# Antibody Fv variants against an MpsC domain protein

The target is the Na+-translocating membrane potential-generating system MpsC domain-containing protein from Bacillales.

Target sequence: MTVSTSKLSQTIKKDLAYLYNRVNQEIYGTGVKKQRIETFDDRVIIFAQHKRVQALHMLSQNFHHLTISVDSALIVEFKSLFKGMIEDALHLKVRTILKDYDPVTEEACTIIYFEE

Starting Fv, with heavy (HC) and light (LC) chains each numbered sequentially: VH: QVQLVESGGGVVRPGRSLRLSCAASGFTFSDFSMNWVRQAPGKGLEWVAYINHDTYVKYYRDSVKGRFTISRDDSKNTLYLQMNSLRTEDTAVYYCARANQISLSSRGQVKIIDVWGLGTTVTVSS VL: DIVMTQSPLSLSVTPGEPASISCRSSQSVVSSTGYNFLDWYLQKPGHSPQLLIYLASKRFSGVPDRFSGSGSGTEYTLKISRVEAEDVGVYYCMQSLHIPYTFGQGTKLEIK

Modelled complex:
């Protein structure tokens, strides 16, 4: 039996999918659709779709700059919460998380960089 | 001298609330994640809640979710447990417990409970 | 939840003789990086618990070398090579791989 491995396993995809959905529910009030996870040696890329916060959708015509600022703030909070969950539940050191969301297409991309 | 001292325990009726505090000294409190662990009279240890030192991510055992809230004030070196809607099965000695983070490899880590407080007794009875 | 089962639940030992305590988990407590997330605690009568062994086999600072831990996967053992009077108390195993963290029922060690 291998005692230690630095490579990401298939099991991590299932765990990350679960944690991502929990964070998405907390931050955006909704789960995700069409989630896909790709693993590499030291990083993971997560593609997902989810609805924009309804209040921001309602305000987008008349308060465009405000809604952009709130979208950005939600991404910052998502990354912090997700990093904490990965470290505490999966016992891995996270170097950084990069994330973006397009409210028009409802597409999200998240990249997790693990310590080498 | 690393030390954790709990307070705020007492005797209360079911449905009431208590707030436990844990005063930390002898170490940089903000560097350490924290736990609450309880022990019912004559019974074993039961983990209750956890709070991350950096992100403040929180976890609870299922039987206390929605009733208990773990929190911390790093400026006061104090950990808290707000206990609402108390039940007789919540009767226990409550311990504050420090988690020490140990690097296992370039990528792995573990948090171990290396320091326990003295405990504070909570009794919930009619 | 991962169930931790200790055996025996009670142990009466003559001073100077060895003791052995087993801990079995309902599922593996080995991390994705190959470490055993299994710790052992001693609660002496009237005291708070104290850490003895972490990561299945590593002795915590100040713990005598008569204490040793072993095992992997779902089966773990704490051994005391020569029991002393000060070793009296209740021993707990704990897994910290999956939330919620869970303890075994405890093993009470007494002197004959």
């Amino acid at each position: 039996m291998t005692v230690s491995t630095s490579k990401l396993s298939q099991t991590i995809k299932k765990d990350l999918a679960y944690l991502y959905n929990r964070v998405n529910q907390e931050i955006y009030g909704t789960g995700v659709k069409k989630q896909r996870i790709e693993t590499f040696d030291d990083r993971v890329i997560i593609f997902a779709q989810h609805k924009r916060v309804q209040a921001l959708h309602m305000l987008s015509q008349n308060f465009h700059h405000l809604t952009i600022s709130v979208d950005s703030a939600l991404i910052v909070e998502f990354k912090s919460l997700f990093k904490g969950m990965i470290e505490d539940a999966l016992h891995l050191k996270v170097r950084t998380i990069l994330k973006d969301y397009d409210p028009v297409t409802e597409e999200a991309c998240t990249i997790i960089y693990f310590e080498e | 001298q690393v030390q954790l001292v709990e307070s705020g325990g007492g005797v209360v009726r079911p449905g009431r609330s208590l707030r436990l505090s844990c005063a930390a000294s002898g170490f940089t409190f903000s560097d350490f994640s924290m736990n609450w662990v309880r022990q019912a009279p004559g019974k074993g240890l039961e983990w209750v809640a956890y709070i991350n030192h950096d992100t403040y991510v929180k976890y609870y055992r299922d039987s206390v979710k929605g009733r208990f809230t773990i929190s911390r004030d790093d400026s006061k070196n104090t950990l808290y447990l707000q206990m609402n809607s108390l039940r007789t099965e919540d009767t226990a000695v409550y311990y504050c417990a420090r988690a020490n983070q140990i690097s296992l490899s370039s990528r792995g880590q573990v948090k171990i409970i290396d320091v326990w407080g003295l405990g504070t007794t909570v009794t919930v009875s009619s | 939840d991962i169930v931790m089962t200790q055996s025996p639940l009670s142990l009466s030992v003559t001073p100077g003789e060895p003791a052995s305590i087993s801990c079995r988990s309902s599922q593996s407590v080995v991390s994705s990086t190959g470490y055993n997330f299994l710790d052992w605690y001693l609660q002496k009568p009237g005291h708070s618990p104290q850490l003895l062994i972490y990561l299945a086999s590593k002795r915590f600072s100040g713990v005598p070398d008569r204490f040793s831990g072993s095992g992997s996967g779902t089966e773990y053992t704490l051994k005391i090579s020569r029991v002393e009077a000060e070793d009296v108390g209740v021993y707990y195993c704990m897994q910290s791989l999956h939330i919620p963290y869970t303890f075994g029922q405890g093993t009470k060690l007494e002197i004959k």

All structures and binding effects here are computational predictions, with no experimental measurement behind them.

## CDR-L3 and CDR-H2 near target Asp88

Variant 1 changes LC Ile99 to Phe in CDR-L3, and predicted affinity rises. Isoleucine only grazes Asp88 on a target helix, whereas phenylalanine packs against it. The larger ring probably fills space that isoleucine leaves open. Although HC Arg107 loses contact with target Asp42, this variant becomes the current lead.

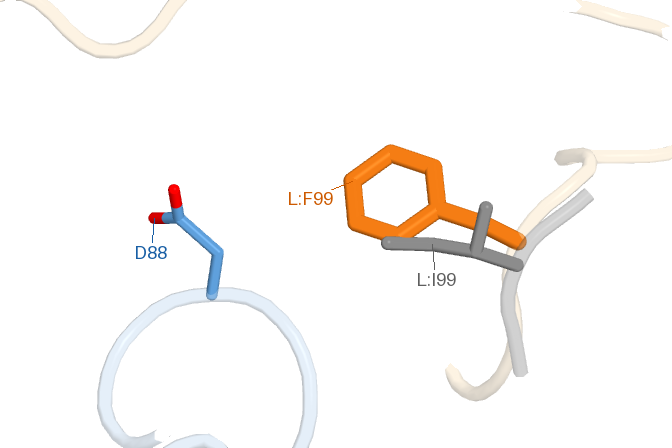
LC Ile99 to Phe beside target Asp88, with the old side chain gray, the new one orange and the target blue. The close-ups each come from a single predicted structure, whose polar contacts are dashed; the text counts only contacts that most of the models share.

Variant 2, HC Tyr59 to Gly in CDR-H2, is inferior by the score. Tyrosine lightly touches target Arg22, Met85, Asp88 and Ala89, while glycine makes no lasting contact. HC Gln109 also loses its hydrogen bond to the backbone of target Glu87. The ring's light contacts may add up, or glycine may loosen the region. HC Tyr59 stays.

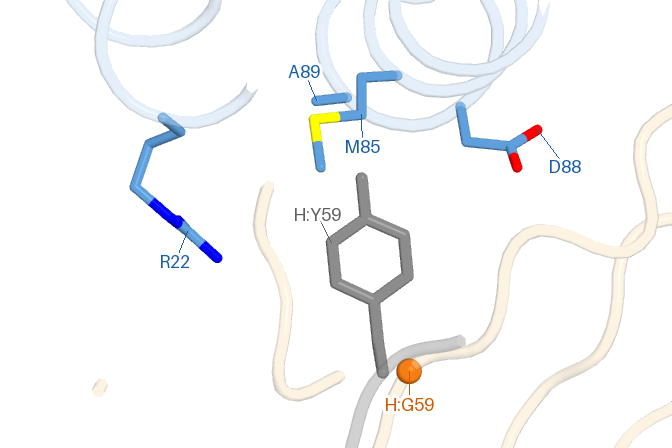
HC Tyr59 to Gly, with target Arg22, Met85, Asp88 and Ala89.

## CDR-H3 and CDR-L1 around target Leu92

Variant 3 combines HC Leu104 to Lys with HC Arg107 to Gly, both in CDR-H3. Predicted affinity falls, and neither is kept. HC position 104 has no steady target contact with either residue. At HC position 107, arginine rests against target Leu92 and Phe114 and shares a backbone hydrogen bond with target Lys93, but glycine merely brushes target Met1 and Lys93. A more flexible loop that loses this backbone pairing is a plausible cause, though the lysine could also contribute.

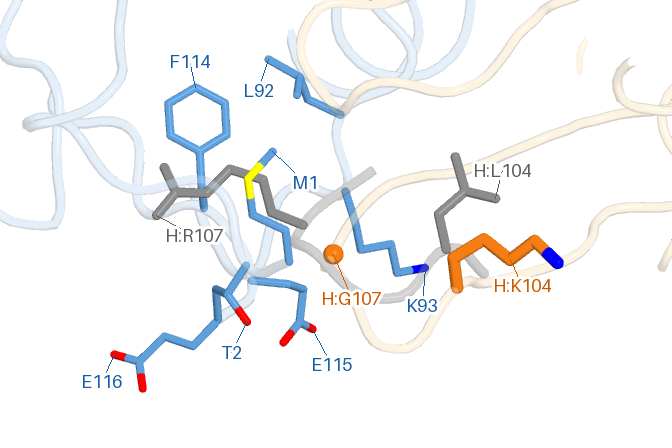
HC Leu104 to Lys and HC Arg107 to Gly, with target residues including Met1, Leu92, Lys93 and Phe114.

Variant 4 changes LC Ser32 to Val in CDR-L1 and is superior by the score. Serine scarcely reaches target Leu92. Valine packs against it and against Leu8 and Ile12 of a target helix. These side chains form a hydrophobic patch, which likely suits a branched nonpolar residue better than a small hydroxyl. LC Val32 joins LC Phe99 in the current lead.

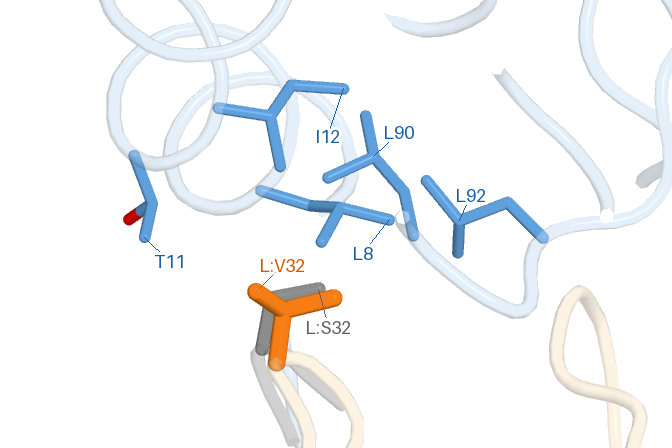
LC Ser32 to Val among target Leu8, Thr11, Ile12, Leu90 and Leu92.

Variant 5, HC Gln109 to Ile in CDR-H3, leaves predicted affinity about the same. Both residues lie along target His91, Leu92 and Lys93 and pair with the backbone of that histidine. Isoleucine adds packing against target Glu87, while HC Arg107 loses its contacts with target Asp41 and Asp42. The gain and losses may cancel, and the current lead keeps glutamine.

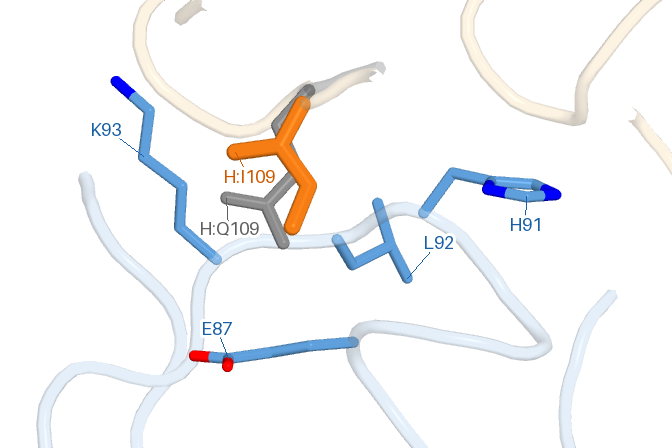
HC Gln109 to Ile, with target Glu87, His91, Leu92 and Lys93.

## CDR-H2 along the target helix

In variant 6, HC Tyr50 to Trp in CDR-H2, predicted affinity falls. Tryptophan, like tyrosine, packs against target Asp88 and hydrogen bonds to it, so the local contacts do not explain the result. Elsewhere, HC Asn52 gains packing against target Asp88 and HC Arg107 loses it against target Thr5. The bulkier ring may fit less comfortably, and it is not retained.

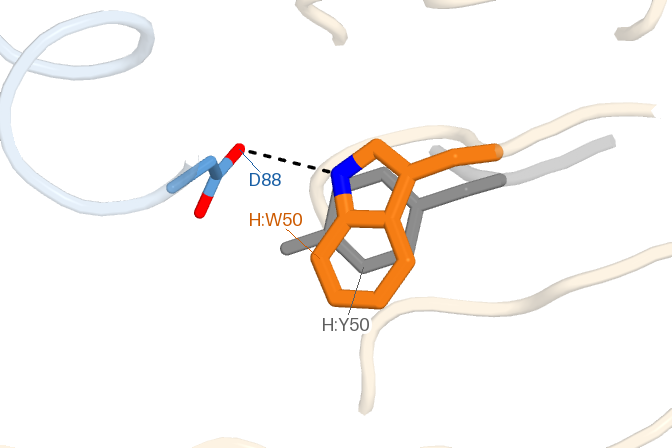
HC Tyr50 to Trp beside target Asp88.

Variant 7 changes HC Thr55 to Gly in the same loop. By the score, it is superior. Threonine lies against target Ser80 and Gly84, and glycine gives up both contacts. The neighboring HC Tyr56, however, now hydrogen bonds to target Glu77 and packs against target Glu77 and Ser80.

The trade also costs the HC Asn52 hydrogen bond to target Asp88, the HC Asp54 salt bridge to target Lys83, and HC Val57 packing against target Leu81. Glycine permits backbone angles that threonine resists, so it may let the loop seat its tyrosine more favorably. HC Gly55 is carried forward.

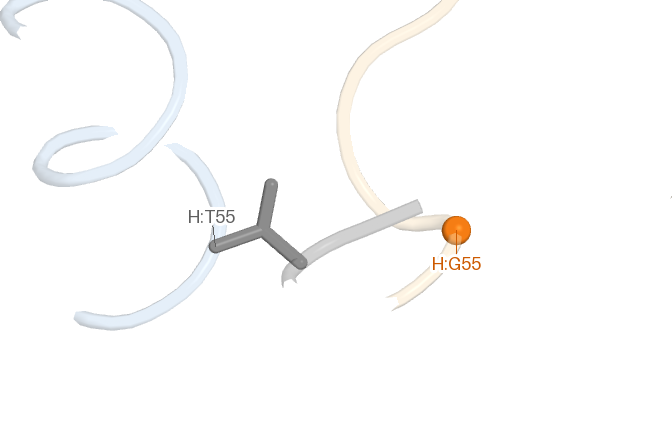
HC Thr55 to Gly, with the old binder overlaid on the new pose and no target residue near enough to draw.

## Around target Glu87 and Asp88

Variant 8 applies HC Gln109 to Ile to the new current lead, and the two are about level by the score. Isoleucine again adds target Glu87 and preserves the backbone bond to target His91. This time HC Arg107 gains contact with target Phe114, while HC Ser103 and Ser106 lose hydrogen bonds to target Lys93. The exchange appears even, and glutamine remains.

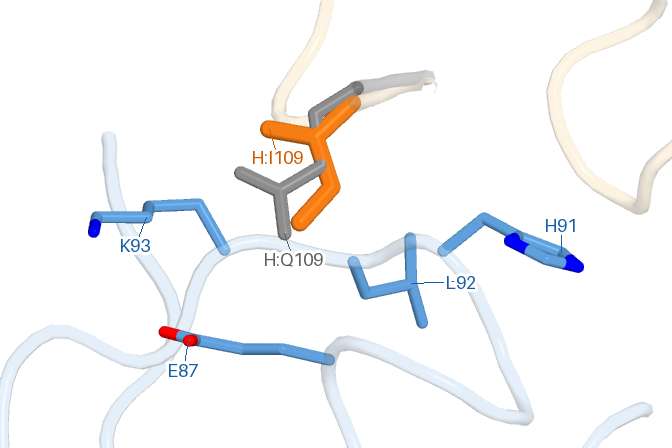
HC Gln109 to Ile alongside target Glu87 and His91 through Lys93.

Variant 9, HC Tyr50 to Asn, is inferior by the score and is set aside. The shorter side chain loses both the hydrogen bond and the packing with target Asp88. HC Tyr59 picks up both kinds of contact with that aspartate, but LC Phe99 no longer packs against it. Together with the tryptophan result, this suggests that tyrosine has the reach and shape that HC position 50 needs.

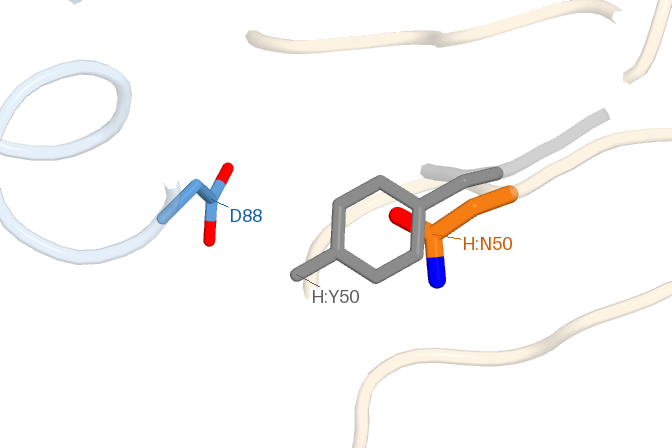
HC Tyr50 to Asn, with target Asp88.

Variant 10 pairs HC Asn52 to His in CDR-H2 with LC Phe99 to Gln in CDR-L3, and predicted affinity falls. Asparagine only skims target Gly84 and Asp88. Histidine packs against target Gly84, Glu87 and Asp88 and hydrogen bonds to both acids. Glutamine, meanwhile, loses the phenylalanine's packing against target Asp88. Removing that ring is a reasonable suspect given variant 1, but neither substitution is tested alone, and histidine's added contacts need not be favorable. Both are dropped.

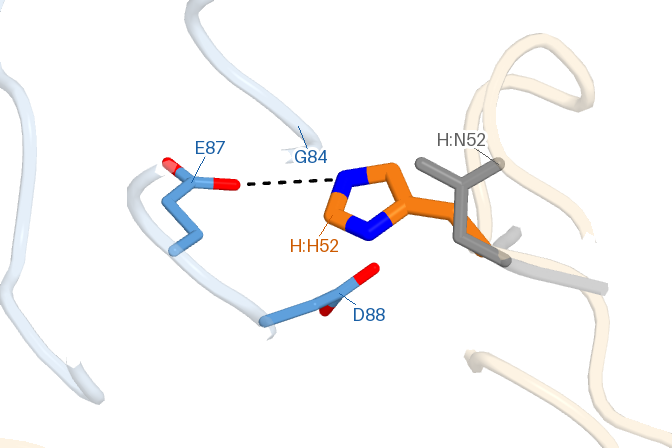
HC Asn52 to His, with target Gly84, Glu87 and Asp88.

## HC loops at the target's termini and helix

Variant 11 changes HC Arg107 to Asn, with little effect on predicted affinity. Arginine packs against target Thr5 and Glu116, forming a hydrogen bond with the first and a salt bridge with the second. Asparagine retains only the backbone pairing with target Lys93, while HC Gln109 gains a bond to the backbone of target Leu92. The main chain seems to matter more here than the charge. The current lead is unchanged.

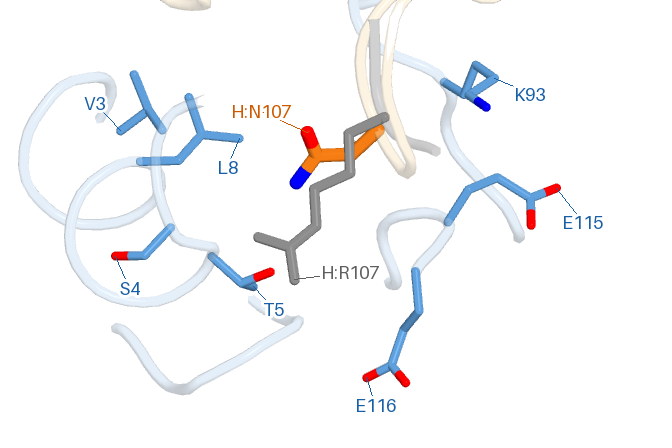
HC Arg107 to Asn, with target residues including Thr5, Lys93 and Glu116.

Variant 12 makes two CDR-H2 substitutions, HC Tyr56 to Phe and HC Val57 to Leu. Predicted affinity falls sharply, and the pair is discarded. Tyrosine hydrogen bonds to target Glu77 and packs against target Glu77, Ser80 and Leu81, whereas phenylalanine only grazes the serine. Leucine keeps valine's contacts with target Gly84 and Met85 and adds target Leu81 and Asp88, while LC Phe99 loses its packing against that aspartate. The missing hydroxyl may release the ring, the longer leucine may crowd the helix, or both.

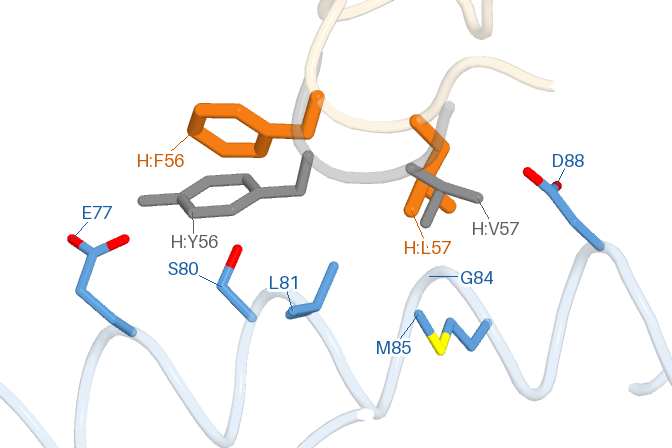
HC Tyr56 to Phe and HC Val57 to Leu, with target Glu77, Ser80, Leu81, Gly84, Met85 and Asp88.

Variant 13, HC Arg107 to Tyr, is comparable to the current lead by the score. The ring lies against target Met1, Thr5, Leu8, Phe114 and Glu115, but arginine's polar bonds to target Thr5 and Glu116 disappear, and LC Val32 loses packing against target Leu92. The backbone bond to target Lys93 survives, as with asparagine, which may explain why such different side chains are tolerated. Arginine stays.

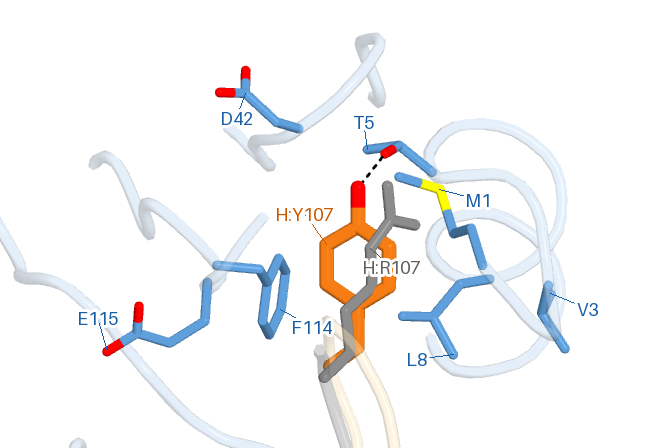
HC Arg107 to Tyr, with target residues including Met1, Thr5, Leu8, Phe114 and Glu115.

## CDR-H3 and CDR-L3 along target His91 to Lys93

Variant 14 combines HC Gln109 to Ile with LC Tyr101 to Arg in CDR-L3, and predicted affinity rises. Isoleucine once more adds packing against target Glu87. At LC position 101, tyrosine has no persistent target contact, while arginine lightly touches target Asp88 and His91.

Isoleucine alone is neutral on this same background in variant 8, so the gain points to the arginine, by itself or in concert with isoleucine. Its positive charge may complement the acidic helix, although no salt bridge is seen. Both substitutions enter the current lead.

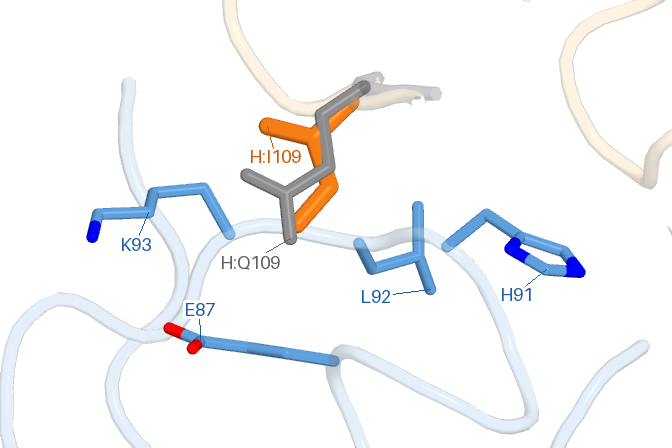
HC Gln109 to Ile, shown with target Glu87, His91, Leu92 and Lys93.

Variant 15 repeats HC Arg107 to Asn on this background, and predicted affinity holds roughly steady. Asparagine keeps the backbone pairing with target Lys93 and the packing against target Glu115. It loses arginine's contacts with target Thr5, Asp42 and Phe114, and the bond to the backbone of target Glu115. The long side chain again appears dispensable, but the substitution offers no gain and is not adopted.

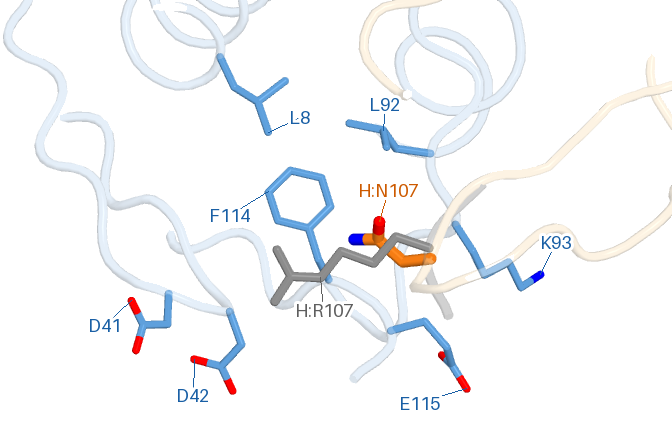
HC Arg107 to Asn, with target residues including Asp42, Lys93, Phe114 and Glu115.

## The whole interface

Variant 14 is the best design overall. It is far superior to the start by the score, and its interface is predicted with confidence. It carries HC Thr55 to Gly, HC Gln109 to Ile, LC Ser32 to Val, LC Ile99 to Phe and LC Tyr101 to Arg.

Final sequence: VH: QVQLVESGGGVVRPGRSLRLSCAASGFTFSDFSMNWVRQAPGKGLEWVAYINHDGYVKYYRDSVKGRFTISRDDSKNTLYLQMNSLRTEDTAVYYCARANQISLSSRGIVKIIDVWGLGTTVTVSS VL: DIVMTQSPLSLSVTPGEPASISCRSSQSVVSVTGYNFLDWYLQKPGHSPQLLIYLASKRFSGVPDRFSGSGSGTEYTLKISRVEAEDVGVYYCMQSLHFPRTFGQGTKLEIK

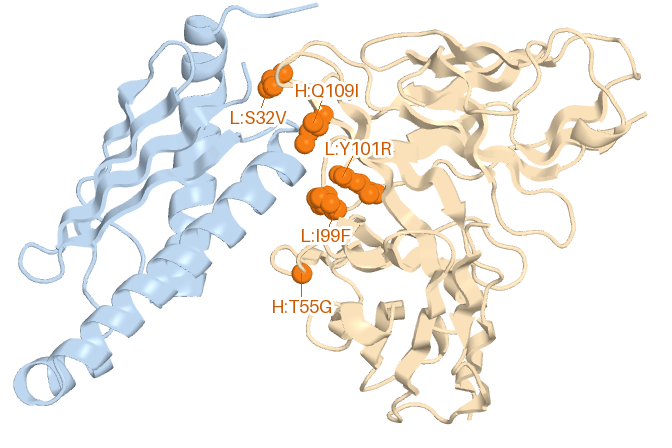
The final complex, with the target pale blue, the binder pale orange and side chains that differ from the start as orange spheres.

Along the target helix, the predictions favor tyrosines that both pack and donate a hydrogen bond: HC Tyr50 at target Asp88 and HC Tyr56 at target Glu77, the latter flanked by flexible HC Gly55 and compact HC Val57. Positive charge seems welcome near target Asp88, where HC Lys111 forms a salt bridge and LC Arg101 sits close by. An aromatic ring is also favored at LC position 99, though it is not among the final model's firm contacts.

At target Leu8, Ile12 and Leu92, the predictions favor a small hydrophobic residue such as LC Val32. The target loop from His91 to Lys93 is held by backbone hydrogen bonds from HC positions 107 and 109, with LC Phe37 and Leu97 also engaging the histidine. HC position 107 accepts Arg, Asn or Tyr, and HC position 109 accepts Gln or Ile.

The predictions disfavor Trp or Asn at HC position 50 and Gly at HC position 59. They also disfavor the pairs HC Lys104 with HC Gly107, HC His52 with LC Gln99, and especially HC Phe56 with HC Leu57, where two seemingly conservative substitutions together bring the largest fall in predicted affinity.